The target is a bacterial Amphi-Trp domain-containing protein. Its binding site combines one face of a helix with the neighbouring strands and loops, and the binder is an antibody Fv.

Target sequence: MSEHKTRLFKSEVPQTRMETANFLRELADKVATGTVVLRRSGEEWEVVIPEHVVLEVQLDKKSKSGKGVKHSLEIEIEWYEGGAGAGPVELG

Starting Fv: VH: QVQLVESGGGLVQPGRSLRLSCAASGFTFSGKSMHWVRQVPGKGLEWVSGILGIQNVTVYADFVKGRFTIARDNAKNSLFLQMNSLRAEDTALYYCAKNHVGGFLAGYGMGVWGQGTTVTVSS VL: AIQMTQSPSSLSASVGDRVTITCRTSQTVFAILNWYQQKPGKAPKLLIYDAKKLLSGVPSRFSGSGYGTDFTLTISSLQPEDFATYFCQQSFSQALAFGQGTKVEIK

Here is the predicted structure of the unmutated complex.
Amino acid sequence: MSEHKTRLFKSEVPQTRMETANFLRELADKVATGTVVLRRSGEEWEVVIPEHVVLEVQLDKKSKSGKGVKHSLEIEIEWYEGGAGAGPVELG
Amino acid sequence: QVQLVESGGGLVQPGRSLRLSCAASGFTFSGKSMHWVRQVPGKGLEWVSGILGIQNVTVYADFVKGRFTIARDNAKNSLFLQMNSLRAEDTALYYCAKNHVGGFLAGYGMGVWGQGTTVTVSS
Amino acid sequence: AIQMTQSPSSLSASVGDRVTITCRTSQTVFAILNWYQQKPGKAPKLLIYDAKKLLSGVPSRFSGSGYGTDFTLTISSLQPEDFATYFCQQSFSQALAFGQGTKVEIK
């Protein structure tokens, strides 16, 4: 069944490679707590990350007219609301 | 201006109950992580309880589990601490504090504190 | 609960001295460690979050370092207004914990 998407937050910021590495290092520690909080313009978006998630890594190469080839590395942390997955989960 | 104001402290006999309130202003209260922290005169800071995030997960220090209940009323921008079966060792100044500080990827420090309300448990 | 141990319990120093306070945790808190200053009769004031990030308005003579279980607060050149008690506090666990505090006295 097809589902629609509601975007709650988006940020795009030019950064150096080192700035991005520092961000990822800090993000990893927050993920380990089980909560990530994003702040912008006096607003906060709290992301509660369950103990079990799907880590998805995707590398794309896309040709764009007038701009050349765009490379993207996507890292996604995914889970279903309520802990339901694609099937029964047996944990030890 | 972000502000927290505690109230409801006082003198109470052991075994009795007391309800502390914390009035919040200057920020969107709903969904924010809030904490109670106490300080016995001459001693350090002691975390008591928290209510975390949009899901309102409640967490308690071991010494107060079963006796204290943290709650919030988002319509009134208020945090509460219901304290039952009070003991002499619960005598302290009780602070209300708001979590989350910093820039885009928030830090988990308590950046806003009230001035506290005093609870004295004595015969 | 995560146990927090500060040292020293108290110290005396002169204006201009470099002051170092340590905090050890019973298990890793990664970088999720905060430092507070408290003056008599006042609420605690957050100085440093994420082990090393200064809160806006905090003087640059304050710095923090560490990762995992060992953390340090440094005051590079102690000023008269830095007379206070300092606390470390971990926010890695949902059950928060404070160190016992370090009282800094000016000679």

Numbering is sequential along each chain rather than by an antibody scheme. Binder residues are marked heavy or light, and unmarked residues belong to the target. All structures and binding outcomes are computational predictions, and none has been measured.

For the first design, light I32->A, the model predicts impaired binding. The isoleucine, in CDR-L1, rests against helix residues D29, K30 and T33. The variant cannot be placed reliably, but alanine is probably too short to cover this surface. The starting Fv remains the baseline.

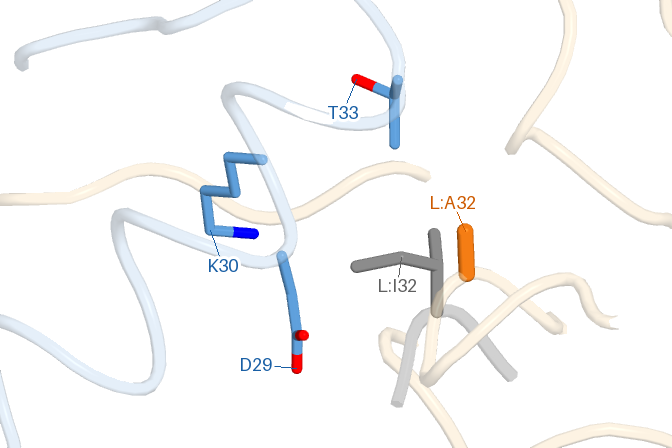
Light I32->A beside D29, K30 and T33, with the old side chain gray, the new one orange and target residues blue. In every panel, a dashed line is a polar contact in that particular model; the discussion ignores those that don't recur across predictions.

The design with heavy I54->N, heavy G102->D and light F30->L is predicted to bind far more loosely than the baseline. Originally, the backbones of heavy I54 and heavy G102 hydrogen-bond to E46 and R39, respectively, while light F30 lies against D29 and A32. No dependable arrangement emerges for the variant, so the loss cannot be traced to one change. All three are dropped.

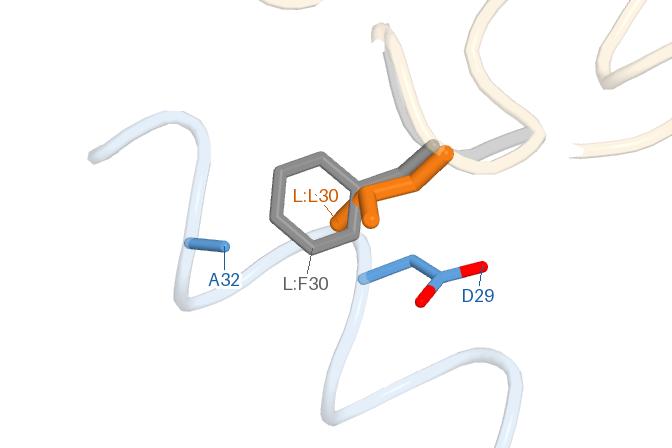
Light F30->L with target D29 and A32.

Were the binder to take on heavy K32->F, the expected result would be a large loss of binding. This CDR-H1 lysine lies against E44. The new contacts are uncertain, but a rigid, uncharged ring plausibly suits that acidic neighbour less well than a flexible, positive side chain. Lysine stays.

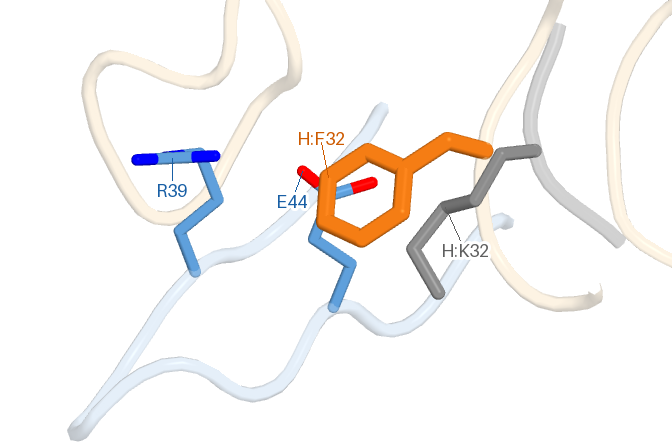
Heavy K32->F laid onto the baseline pose, near R39 and E44.

As modelled, heavy G102->R, light A31->S and light F92->I together would make binding much weaker. In the baseline, heavy G102 bonds to R39 through its backbone, light A31 grazes D29, and light F92 in CDR-L3 covers A32 and T33. Repulsion between arginines or loss of the ring could contribute, although the variant's placement is unresolved. The baseline stands.

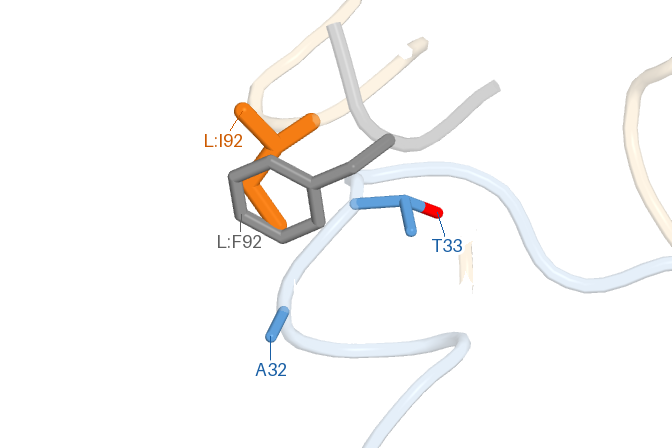
Light F92->I with target A32 and T33.

For heavy V101->D, heavy F104->L and heavy Y108->D, the model reports greatly impaired binding. Within CDR-H3, heavy V101 only brushes R39, whereas heavy F104 sits among F9, S11, F23 and L38, and heavy Y108 spans K30, T33 and V37. No reliable complex is obtained. Introducing carboxylates near a partly nonpolar surface may be costly, and the set is discarded.

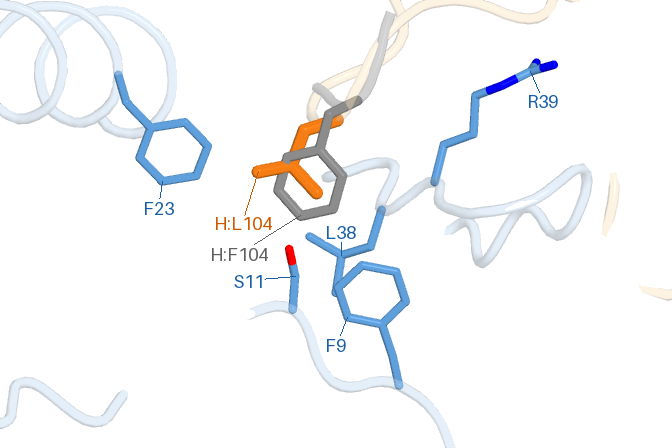
Heavy F104->L with F9, S11, F23, L38 and R39.

Combining heavy H100->Y, heavy G103->E and heavy F104->L gives a design computed to be tighter than the baseline. The tyrosine keeps histidine's contact with V37, lies along E44, and hydrogen-bonds to E46 instead of E44. The glutamate bonds to the backbone of S41, where glycine had only skimmed R39. Leucine gives up S11 and L38 but retains F9, F23 and the backbone pairing with R39. The new polar contacts may explain the gain, though no change is isolated. This design becomes the baseline.

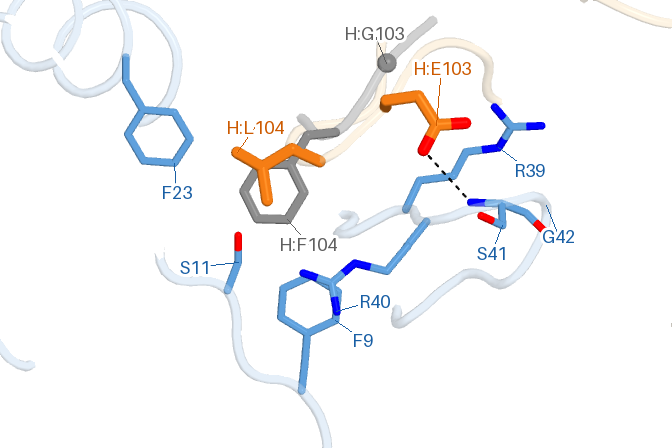
Heavy F104->L and heavy G103->E with target residues including F9, F23, R39 and S41.

Adding heavy Q55->R, heavy N56->G and light F30->H would bring a predicted improvement in binding. In CDR-H2, heavy position 55 stays in marginal contact with V48, and heavy position 56 has no lasting partner before or after. Light H30 loses the contact with A32 but adds a hydrogen bond to D29, and heavy S33 gains one to E46. A polar side chain may suit D29, although the contributions cannot be separated. All three changes are carried forward.

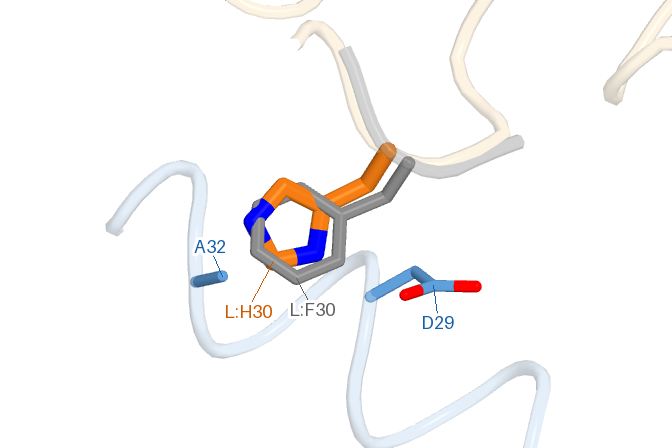
Light F30->H with target D29 and A32.

On this prediction, heavy G102->F, heavy Y108->T and light D50->A would make binding far weaker. They replace the glycine bonded to R39, remove the ring spanning K30, T33 and V37, and eliminate a CDR-L2 salt bridge to K30. Any of these could matter, and the variant has no trustworthy structure to distinguish them. None is kept.

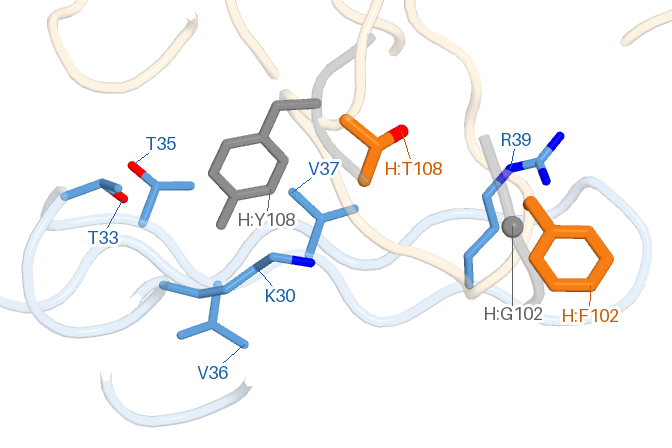
Heavy Y108->T and heavy G102->F laid onto the baseline pose, near K30, T33, V37 and R39.

The model's result for heavy Y100->N is essentially unaltered binding. Asparagine loses the V37 contact and the bond to E46, but hydrogen-bonds to E44. Nearby, E46 exchanges its bonds with heavy S33 and heavy G53 for one with the backbone of heavy I54. This acidic stretch appears to accept alternative bonding patterns. The baseline keeps tyrosine.

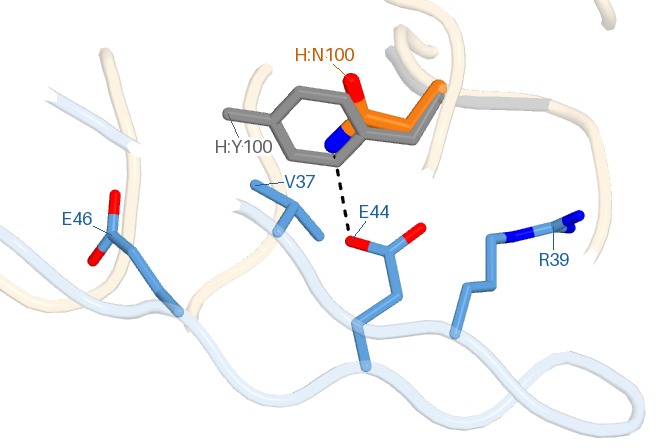
Heavy Y100->N with V37, R39, E44 and E46.

With heavy N99->Y, the design is expected to bind more tightly than the baseline. Both side chains at this CDR-H3 position make only glancing contact with E44, so the contacts do not explain the gain. The tyrosine joins the baseline.

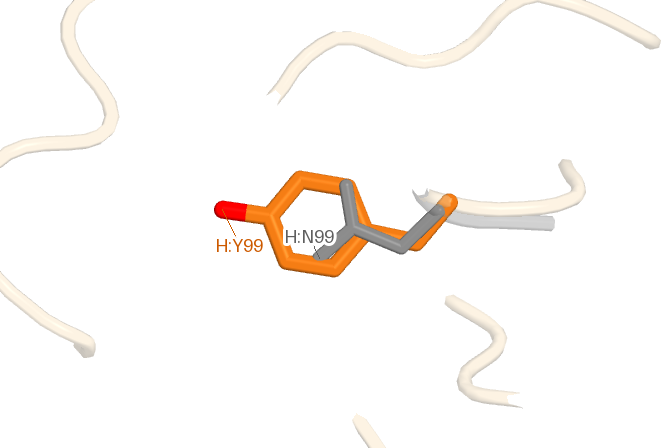
Heavy N99->Y, with no target residue close enough to be drawn.

Were the binder to adopt light H30->N, predicted binding would be about the same. Asparagine still lies against D29 but lacks histidine's hydrogen bond, while heavy L105 gains contact with K30. That bond therefore seems dispensable or readily offset. Histidine is retained.

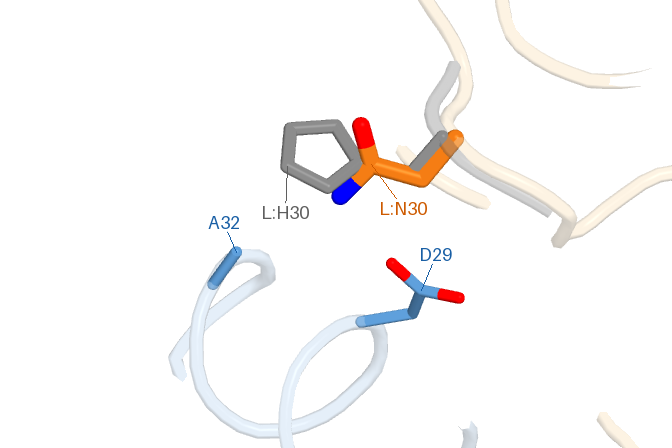
Light H30->N with target D29 and A32.

By computation, heavy S33->N, heavy A106->P and light F92->A would weaken binding greatly. Heavy position 33 remains peripheral. Proline, having no amide hydrogen, loses the backbone pairing that heavy A106 makes with V37, and light A92 scarcely reaches T33, where phenylalanine covered both A32 and T33. Bonds from heavy G53 to E46 and light H30 to D29 also disappear. The lost pairing and ring are both plausible causes, and the baseline is unchanged.

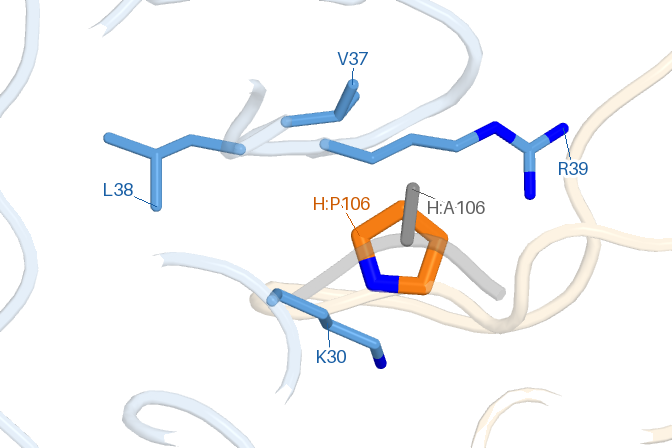
Heavy A106->P with K30, V37, L38 and R39.

For heavy A106->S, heavy Y108->D and light H30->L, the model predicts severely impaired binding. Serine preserves alanine's contacts. Aspartate forms a salt bridge with K30 but forfeits tyrosine's broad coverage and its bond to the T35 backbone. Leucine touches D29 without hydrogen bonding, and E46 loses its bonds to heavy G53 and heavy Y100. The new charge pair apparently cannot repay these combined losses, and the changes are dropped.

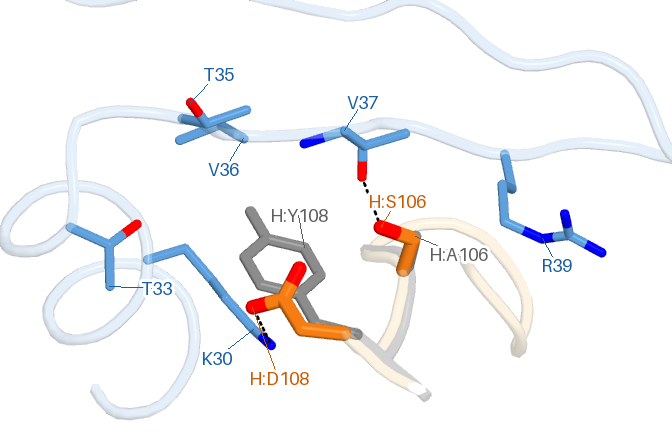
Heavy A106->S and heavy Y108->D near K30, T33, T35, V37 and R39.

The heavy Y108->F design is, as modelled, probably indistinguishable from the baseline in affinity. Phenylalanine loses the hydrogen bond to the T35 backbone yet lies against K30, T33, T35 and V37. This suggests that the ring matters more than its hydroxyl. Tyrosine stays.

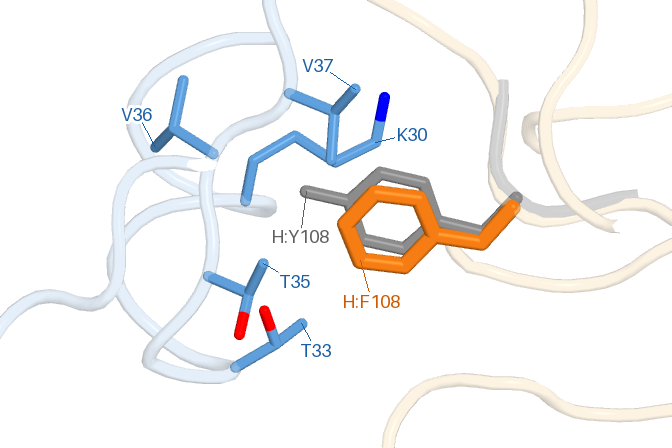
Heavy Y108->F with K30, T33, T35, V36 and V37.

Introducing heavy L105->P would result in a predicted loss of binding. Leucine sits against F23, E26 and L27 on the helix, and proline trades L27 for K30. The backbone pairing with R39 also shifts from heavy L104 to heavy E103, suggesting that proline distorts the loop as well as reducing its hydrophobic reach. Leucine is kept.

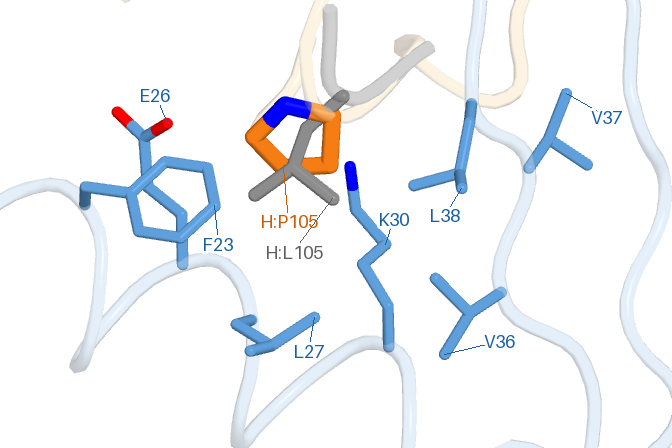
Heavy L105->P with target residues including F23, E26, L27 and K30.

The best design overall carries heavy Q55->R, heavy N56->G, heavy N99->Y, heavy H100->Y, heavy G103->E, heavy F104->L and light F30->H. It is predicted to bind far better than the starting Fv, and its modelled interface is confident.

Final Fv: VH: QVQLVESGGGLVQPGRSLRLSCAASGFTFSGKSMHWVRQVPGKGLEWVSGILGIRGVTVYADFVKGRFTIARDNAKNSLFLQMNSLRAEDTALYYCAKYYVGELLAGYGMGVWGQGTTVTVSS VL: AIQMTQSPSSLSASVGDRVTITCRTSQTVHAILNWYQQKPGKAPKLLIYDAKKLLSGVPSRFSGSGYGTDFTLTISSLQPEDFATYFCQQSFSQALAFGQGTKVEIK

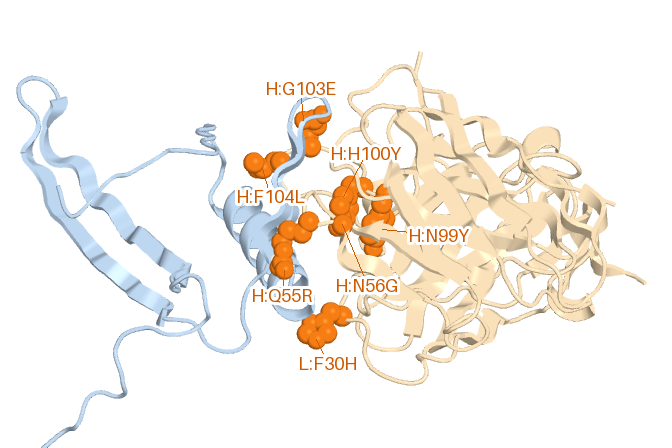
The whole final complex, with the target pale blue, the binder pale orange and side chains that differ from the start as orange spheres.

Against this target, the predictions favor a CDR-H3 that pairs with the strand while laying hydrophobic side chains against the helix. Heavy L104 and heavy A106 supply backbone bonds to R39 and V37, heavy L104 and heavy L105 meet around F23, and either tyrosine or phenylalanine at heavy 108 bridges helix and strand. Light I32 and light F92 cover the helix near T33, where substantial nonpolar side chains appear preferable.

Around this core, the favored designs offer polar partners: heavy K32 and heavy K98 beside E44, a hydrogen-bonding residue at heavy 100, heavy E103 toward S41, and histidine or asparagine at light 30 beside D29. Light D50 and light K53 form salt bridges with K30 and E26. Tyrosine is also favored at heavy 99, without an evident contact to account for it.

The predictions argue against alanine at light 32, phenylalanine at heavy 32 and proline at heavy 105. Replacing heavy G102, placing proline at heavy 106, or removing the ring at heavy 108 or light 92 also warrants caution, although that evidence comes only from designs with several changes.